Fitting an antibody to a YiiX/YebB-like cysteine hydrolase

A methionine on one of the target's strands is met by side chains from both halves of an antibody. Beside it lie a second pair of strands, the proline and glycine turn that joins them, and a helix. The target is a YiiX/YebB-like N1pC/P60 family cysteine hydrolase from Prevotellaceae, and the binder is an antibody Fv. All structures and binding effects here are computed predictions, and none has been measured.

Target sequence: MSLSDSVAWQSGDLIFRTGTSLESRLVTEFGGNRLTHVGILVHSPGGWLVVHAATGEDEGNTDSVKCEMVRSFACGDRCKSVKVVHVSCDTAVTQRAVRFALQQIGKPFDADFDITDTTKYYCTELVWQAYRHQHVDLSHGRRHHIQLLGLKKTCILPADLLP

Starting design: VH: EVQLVQSGAEVKKPGSSVKVSCKASGGSFRNSTISWVRQAPGQGLEWMGVILPINGDTDYAQKFQGRVTITADESTSTAYMELSSLRSEDTAVYYCARSLPENYYTYYDYWGQGTLVTVSS VL: NFMLTQPHSVSESPGKTVTISCTRSSGDIGSSNVQWYQQRPGSAPTTVIYRNNKRPSGVPDRFSGSIDSSSNSASLTISGLKTEDEADYYCQSADDSSMNAVFGGGTKLTVL

The predicted pose of the binder on its target:
């Protein structure tokens, strides 16, 4: 497991997982890497945390918005590496986006992938909503129409949140 | 009212172990971070490690790796720090400190009152 | 790993201003947030500055913090010194990719 250390991290930066494919419901290739998950970096007194809508890939099988250590976010047989992307906006905007994301801790995972339902979140939805509430659309309107378990869904994929 | 209440002072022999508790009331224990920081007499603060109760994740200072174990019990909102193979230089006041999602994990909003552990023969 | 170096002691008269430095030994001071803690004798520490220059609710605005990339250091500045400001002060930062908090050695502030 490798972590990027080529750029100083800031709260509000996006952290993406690249995985080996089989555990992700949303798979998007970018530069030969599959981006399978995304969260927001949060600086704490002892170091970095990630707030994200967790899937069933962690030990507790907790399907909710939670905060965890970067090491835990990056840990696992199915994670090759992480990629950290800086969001180009005012510091006040990123601080409010982080605040929004942290206020969602405990909300259930959105297995329906419904971006209009603010009572649940999937991984990209949490990140997208945190910045959208600050009038920053990380997706630039990008959407994907996918077939999930025989149902057609419109969703935002992890790569849609890249600049 | 938010409090972090630690177990009482202990006197230990070299080579033994000590387990200090830190019971949280008020605020969210599950989603908190609980750090342990010690202070030898007349000395500064020394970080020992941290736990995230939500999943039991820990990280430890290299100096204490192998001797310290930090655990959490969600049912009692209590974190524990166990330090083994005690030496006289482990004599210190041991503090727990937390950060919460309500303060965006940006600082320790409360510290426990401290627990004096004295290691002497 | 890195170290944070503080002066062992500083002193100043009531009403005056004091600045306590905190110098990082390796890596950039700006790569991680800096916190400052106050510890009065016999008491647990309390936070007076977080994220380099922010104050928790209830901390007077005469406490301020800053960072300086050129000297690779952080500073705590206390203006309008009061006798109750007499305490030990610790800076704290963290490794870039772990939960490992690093404390400075502490500075004893005496208000004469």
């Amino acid at each position: 497991m490798s972590l990027s250390d080529s750029v100083a991290w800031q709260s509000g930066d996006l952290i993406f997982r690249t995985g080996t494919s089989l555990e992700s419901r949303l798979v998007t290739e970018f530069g030969g890497n599959r981006l399978t998950h995304v969260g927001i970096l949060v600086h704490s007194p002892g170091g970095w945390l990630v707030v994200h809508a967790a899937t069933g890939e962690d030990e507790g099988n907790t399907d909710s918005v939670k905060c965890e250590m970067v090491r835990s976010f990056a840990c696992g047989d199915r994670c090759k590496s992480v990629k950290v992307v800086h969001v180009s906006c005012d510091t006040a905007v990123t601080q409010r986006a982080v605040r929004f994301a942290l206020q969602q801790i405990g909300k259930p995972f959105d297995a329906d992938f419904d971006i209009t339902d603010t009572t649940k979140y999937y991984c990209t939805e949490l990140v997208w909503q945190a910045y959208r509430h600050q009038h920053v659309d990380l997706s630039h309107g990008r959407r994907h129409h996918i077939q999930l378990l025989g149902l057609k869904k419109t969703c935002i994929l992890p790569a849609d949140l890249l600049p | 009212e938010v409090q972090l209440v630690q177990s009482g002072a202990e006197v230990k022999k070299p080579g033994s172990s000590v387990k200090v508790s830190c019971k949280a009331s008020g605020g969210s224990f599950r989603n908190s971070t609980i750090s342990w920081v010690r202070q030898a007499p007349g000395q500064g603060l020394e970080w020992m490690g941290v736990i995230l109760p939500i999943n039991g994740d820990t990280d430890y200072a290299q100096k204490f790796q192998g001797r310290v174990t930090i655990t959490a019990d969600e049912s009692t909102s209590t974190a524990y720090m166990e330090l083994s193979s005690l030496r006289s230089e482990d004599t210190a006041v041991y503090y727990c400190a937390r950060s919460l999602p309500e303060n965006y994990y940006t600082y320790y909003d409360y510290w426990g009152q401290g627990t004096l552990v004295t290691v002497s023969s | 790993n890195f170290m944070l170096t503080q002066p062992h002691s500083v002193s100043e008269s009531p009403g005056k201003t004091v600045t306590i430095s905190c110098t990082r030994s390796s890596g950039d001071i700006g790569s991680s947030n800096v916190q400052w803690y106050q510890q009065r004798p016999g008491s647990a520490p309390t936070t007076v500055i977080y994220r380099n220059n922010k104050r928790p609710s209830g901390v007077p605005d005469r406490f301020s913090g800053s960072i300086d990339s050129s000297s690779n250091s952080a500073s705590l500045t206390i203006s309008g010194l009061k006798t109750e400001d007499e305490a030990d002060y610790y800076c704290q930062s963290a490794d870039d990719s772990s939960m490992n908090a690093v404390f400075g050695g502490g500075t004893k502030l005496t208000v004469l």

Residues are numbered sequentially along each chain, without an antibody numbering scheme, and binder residues are marked VH or VL. At the start, the target's Met69 lies against VH Leu52, VH Asp59 and VL Met99. VH Tyr108 and VL Gln92 meet the turn at target Pro45, while VH Tyr105 covers a neighboring hydrophobic patch. Each variant is built on the current lead, initially this design, and compared with it.

VH Y105R/VL S31T is predicted to bind more weakly. In the current lead, VH Tyr105 in CDR-H3 rests on target Val42, Leu49 and Leu102, while VL Ser31 only grazes target Ala8 and Trp9. The variant cannot be placed reliably. A charged arginine seems a poor match for that oily patch, though either change could be responsible.

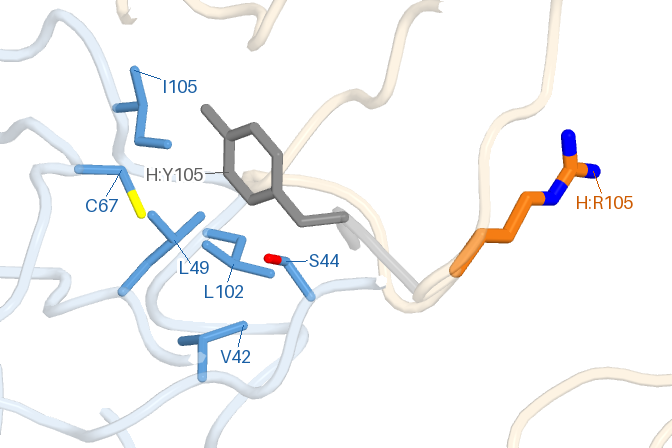
VH Y105R is overlaid on the lead's pose near target Val42, Leu49 and Leu102, with the old side chain gray, the new one orange and target residues blue. Throughout, dashed lines are the polar contacts of just the one model drawn; only those that persist from model to model count as bonds in the text.

VH L52Y/VL A94G underperforms in silico. VH Leu52 in CDR-H2 sits against target Met69, and VL Ala94 in CDR-L3 brushes the turn. With no dependable model of the new contacts, we can only infer that tyrosine crowds the methionine or that glycine loosens its own loop.

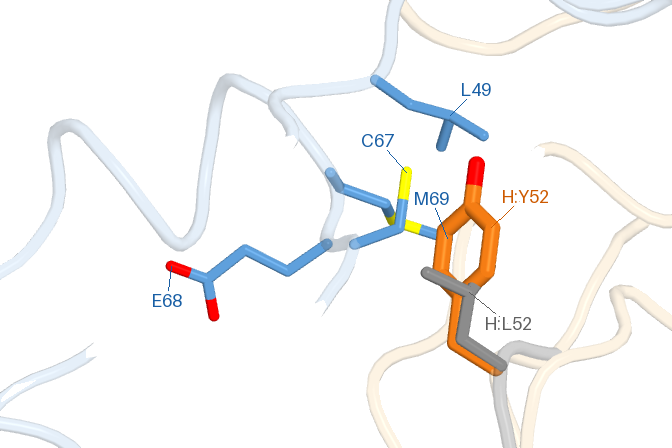
VH L52Y is overlaid on the lead's pose beside target Glu68 and Met69.

VL S31F/N33W is predicted to destabilize the complex. Both changes put large rings into CDR-L1, where VL Asn33 lies against target His43 and hydrogen bonds to it. Where the rings settle is uncertain, but they may sacrifice a compact polar contact for bulk that does not fit.

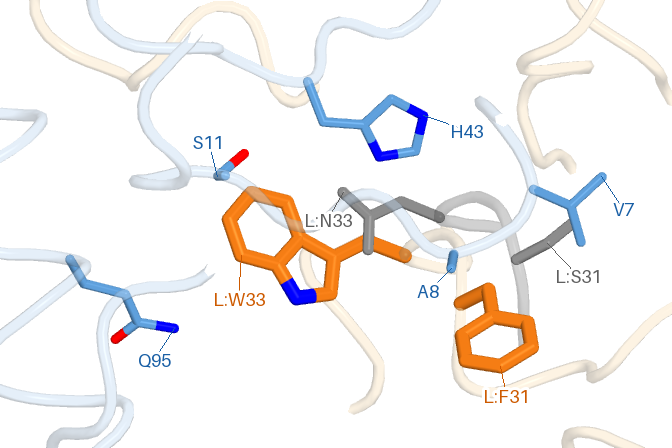
VL S31F/N33W is shown with target Ala8, Ser11 and His43.

VH N55M, a single change in CDR-H2, weakens predicted binding. The asparagine has no consistent partner on the target, and the methionine's position is unresolved, so the contacts do not explain the loss.

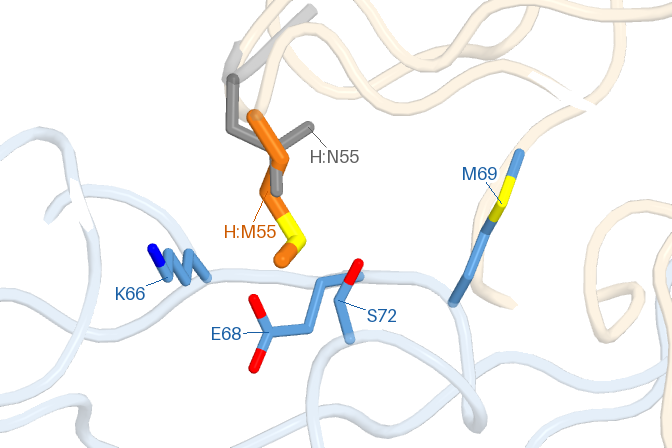
VH N55M is overlaid on the lead's pose near target Lys66, Glu68 and Met69.

VH D57V/VL S32T also underperforms in silico, leaving the starting design in place. The original residues lightly touch target Met69 and His43, respectively, and the variant has no trustworthy pose. Both new side chains branch close to the backbone, which might strain their loops.

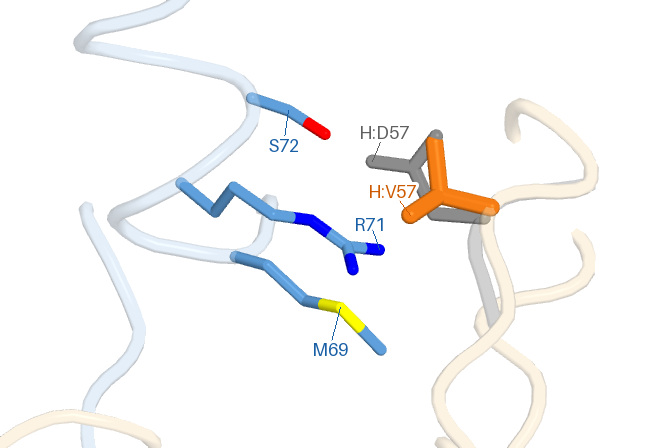
VH D57V is overlaid on the lead's pose beside target Met69, Arg71 and Ser72.

VL A94V/S97T is predicted to bind far more tightly and becomes the current lead. Where alanine merely skimmed the turn, VL Val94 presses against target Gly47 and Trp48. VL Thr97 loses serine's faint contact with target Leu3. Elsewhere, VH Val50 gains contact with target Met69 as VH Asp59 loses it, and VH Asp57 hydrogen bonds to that methionine's backbone. VL Met99 trades target Gly47 for Val70. Filling space beside the tryptophan is a plausible source of the gain, although the two changes are not tested separately.

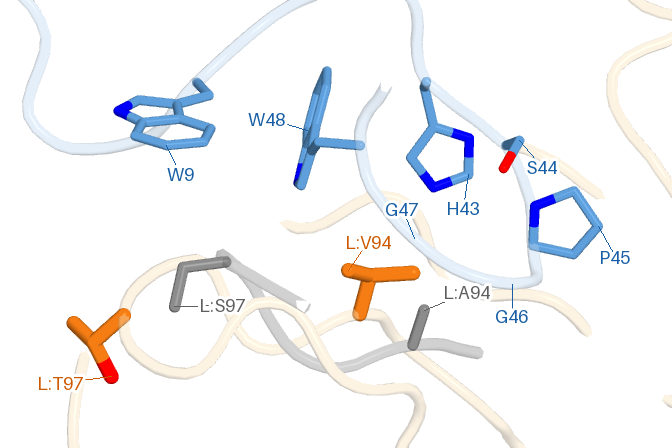
VL A94V/S97T is shown with target Pro45, Gly46, Gly47 and Trp48.

With VH Y108F/VL N33D, predicted binding is much weaker. In the current lead, VH Tyr108 leans on target Pro45 and VL Asn33 on target His43. The new arrangement is unclear. Phenylalanine removes a hydroxyl, and aspartate replaces a hydrogen bond donor with a negative charge, so either could upset the polar fit.

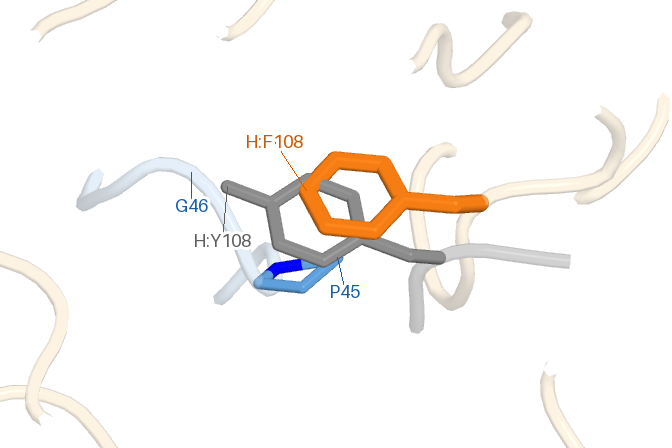
VH Y108F is shown beside target Pro45 and Gly46.

VL V94I outperforms the current lead in silico and is carried forward. Isoleucine keeps valine's partners, target Gly47 and Trp48, while VL Met99 loses a contact with target Arg71. This time the gain belongs to one change, and the extra carbon probably fills the same space more completely.

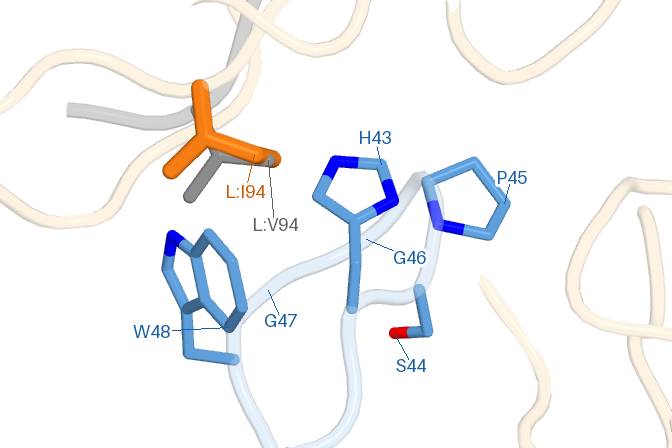
VL V94I is shown beside target Gly47 and Trp48.

VH N103Q/Y107V is predicted to stabilize the complex, and both CDR-H3 changes join the current lead. VH Gln103 loses asparagine's slight contact with target Arg99, while VH Val107 grazes target Pro45 much as tyrosine did. Nearby, VH Tyr108 gains a hydrogen bond to the backbone of target Gly46, and VH Trp47 loses contact with that glycine. The benefit may be indirect, arising from how the loop settles.

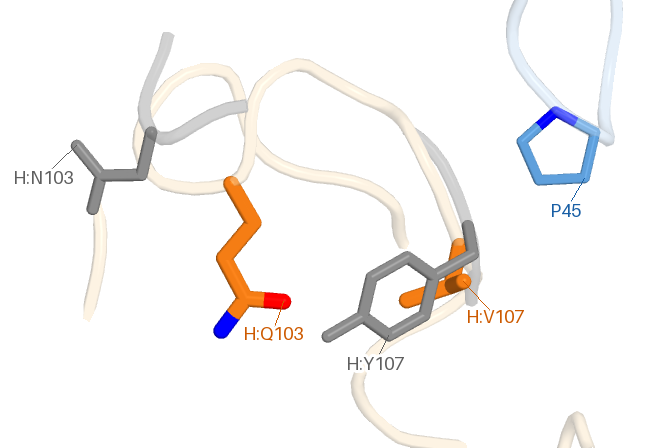
VH N103Q/Y107V is shown with target Pro45.

VH Y104S/VL M99G underperforms by a wide margin in silico. VH Tyr104 lies along the target helix at Arg99 and Leu102 and hydrogen bonds to its Gln103, while VL Met99 nestles among target Leu3, Trp9 and Val70. Serine and glycine make only glancing contacts. Stripping two packed patches at once likely explains the drop, though their shares are unknown.

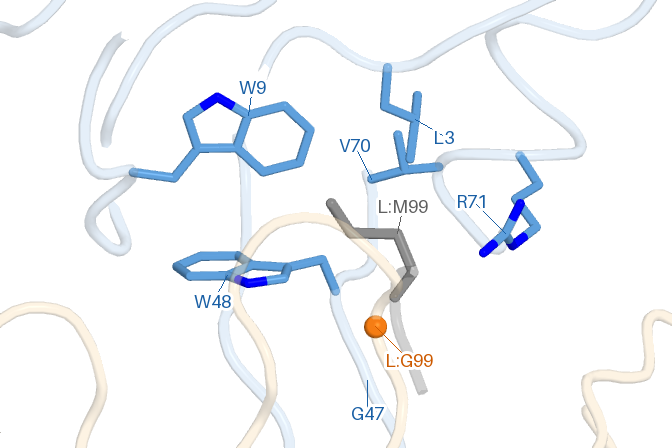
VL M99G is shown among target Leu3, Trp9, Trp48 and Val70.

VH T58F/Y104W leaves predicted binding about the same and is not kept. VH Trp104 still covers target Arg99 and Leu102 but lacks the hydrogen bond to Gln103. Either residue at VH position 58 scarcely reaches target Met69. This suggests that aromatic coverage of the helix matters more than the hydrogen bond, unless the two changes offset each other.

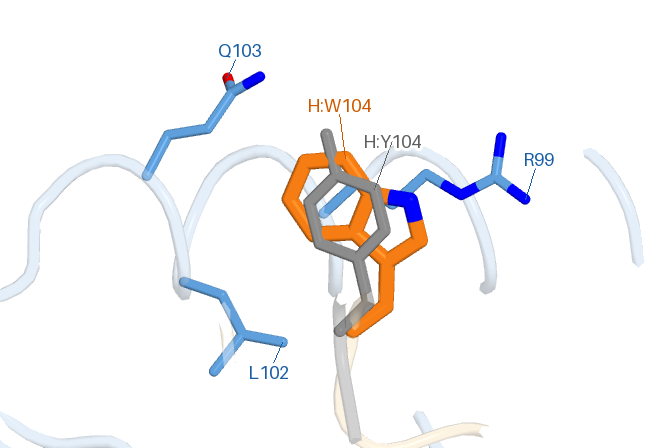
VH Y104W is shown against target Arg99, Leu102 and Gln103.

VH L52I/VL N33D is predicted to destabilize the complex severely. In the current lead, VH Leu52 contacts target Glu68 and Met69, while VL Asn33 touches target His43 and hydrogen bonds to the backbone of target Trp9. No reliable pose emerges for the variant. Aspartate at VL position 33 has now featured in two large losses, which hints that the neutral amide matters, but it had a companion change each time.

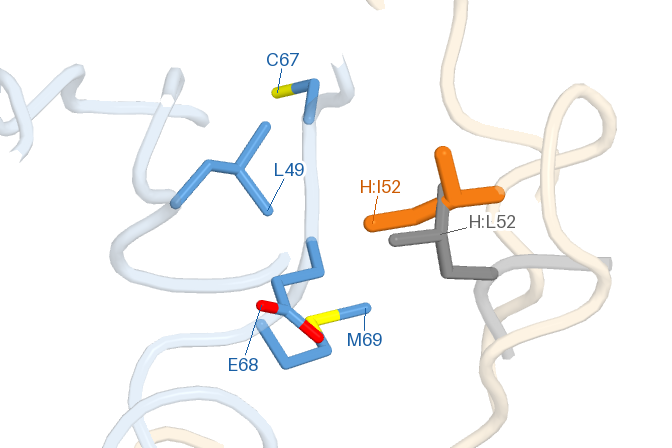
VH L52I is shown with target Leu49, Cys67, Glu68 and Met69.

For VH T33K/Y104K, the prediction is far weaker binding. VH Thr33 in CDR-H1 sits against target Leu49, and VH Tyr104 covers the helix. The lysines cannot be located with confidence, but one would presumably bring charge to a hydrophobic surface, and the other would replace a ring with a positive charge near target Arg99.

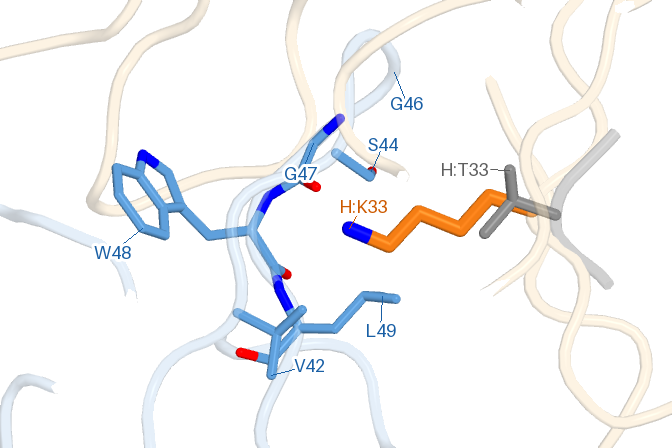
VH T33K is overlaid on the lead's pose near target Val42, Trp48 and Leu49.

VH L52I/VL T97D strongly underperforms in silico. VH Ile52 keeps leucine's contacts with target Glu68 and Met69, and VL Asp97 brushes target Ser2, where threonine had no lasting partner. These contacts do not account for so large a loss. Isoleucine's different shape, shared with an earlier losing variant, or the added charge could contribute.

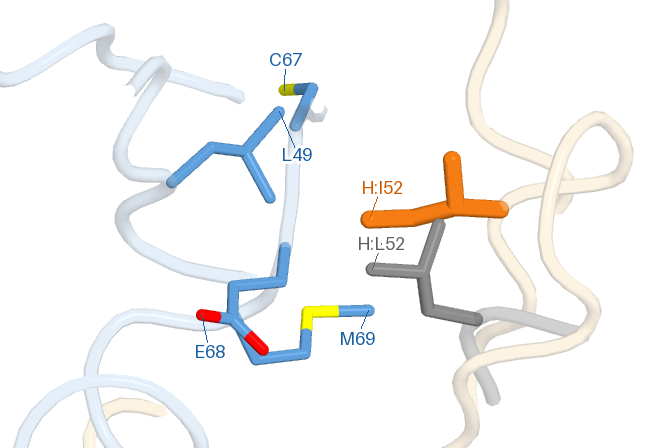
VH L52I is shown in this variant beside target Glu68 and Met69.

VH S35Y/Y105L is predicted to bind much more weakly. VH Ser35 just reaches target Gly46, and VH Tyr105 now spans target Val42, Ser44, Leu49, Cys67 and Leu102. The variant's pose is uncertain, but leucine may be too small to cover that patch, and the new tyrosine may crowd the turn.

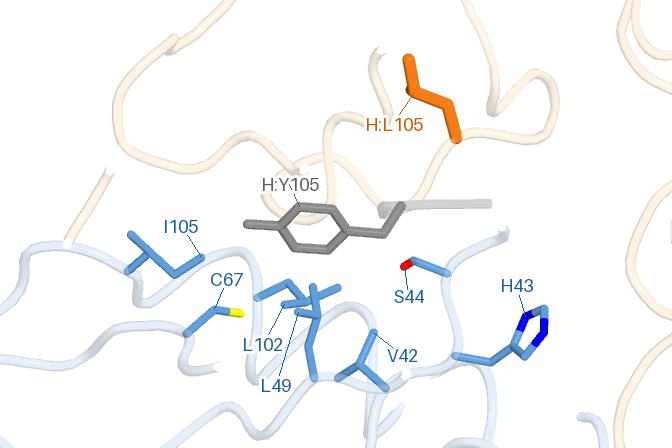
VH Y105L is overlaid on the lead's pose among target Val42, Leu49, Cys67 and Leu102.

The best design overall carries VH N103Q/Y107V and VL A94I/S97T, and it is predicted to bind far more tightly than the start.

Final design: VH: EVQLVQSGAEVKKPGSSVKVSCKASGGSFRNSTISWVRQAPGQGLEWMGVILPINGDTDYAQKFQGRVTITADESTSTAYMELSSLRSEDTAVYYCARSLPEQYYTVYDYWGQGTLVTVSS VL: NFMLTQPHSVSESPGKTVTISCTRSSGDIGSSNVQWYQQRPGSAPTTVIYRNNKRPSGVPDRFSGSIDSSSNSASLTISGLKTEDEADYYCQSIDDTSMNAVFGGGTKLTVL

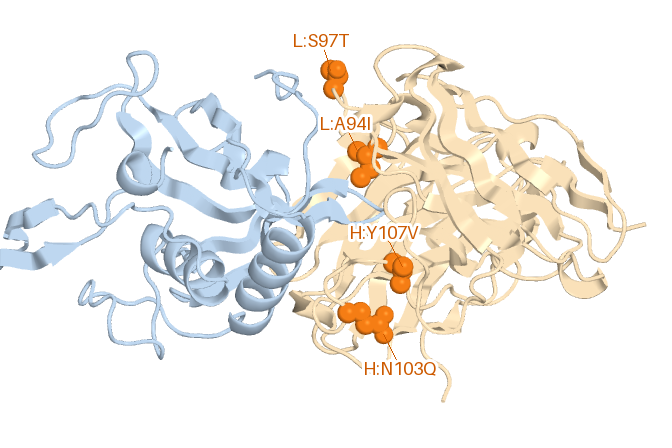
The final complex is shown with the target pale blue, the binder pale orange and the side chains that differ from the start as orange spheres.

Against this target, the predictions favor a branched hydrophobic side chain at VL position 94, facing target Gly47 and Trp48, with isoleucine ahead of valine. The other preferences rest on paired changes and are less certain. They point to tyrosine at VH position 105 over the hydrophobic patch, tyrosine or tryptophan at VH position 104 on the helix, VH Leu52 against target Met69, and the long side chain of VL Met99 by target Trp9. VL Asn33 and VH Tyr108 supply neutral hydrogen bonding groups. The final model also has VL Arg51 hydrogen bonding to target His43 and VH Asp59 forming a salt bridge with target Arg71, though neither position is varied.

The predictions disfavor variants that put charge on the hydrophobic patches or at VL position 33, shrink the large contact residues, or add bulky rings beside target His43 and the turn. They favor keeping the aromatic cover and polar contacts while adding modest hydrophobic bulk next to target Trp48.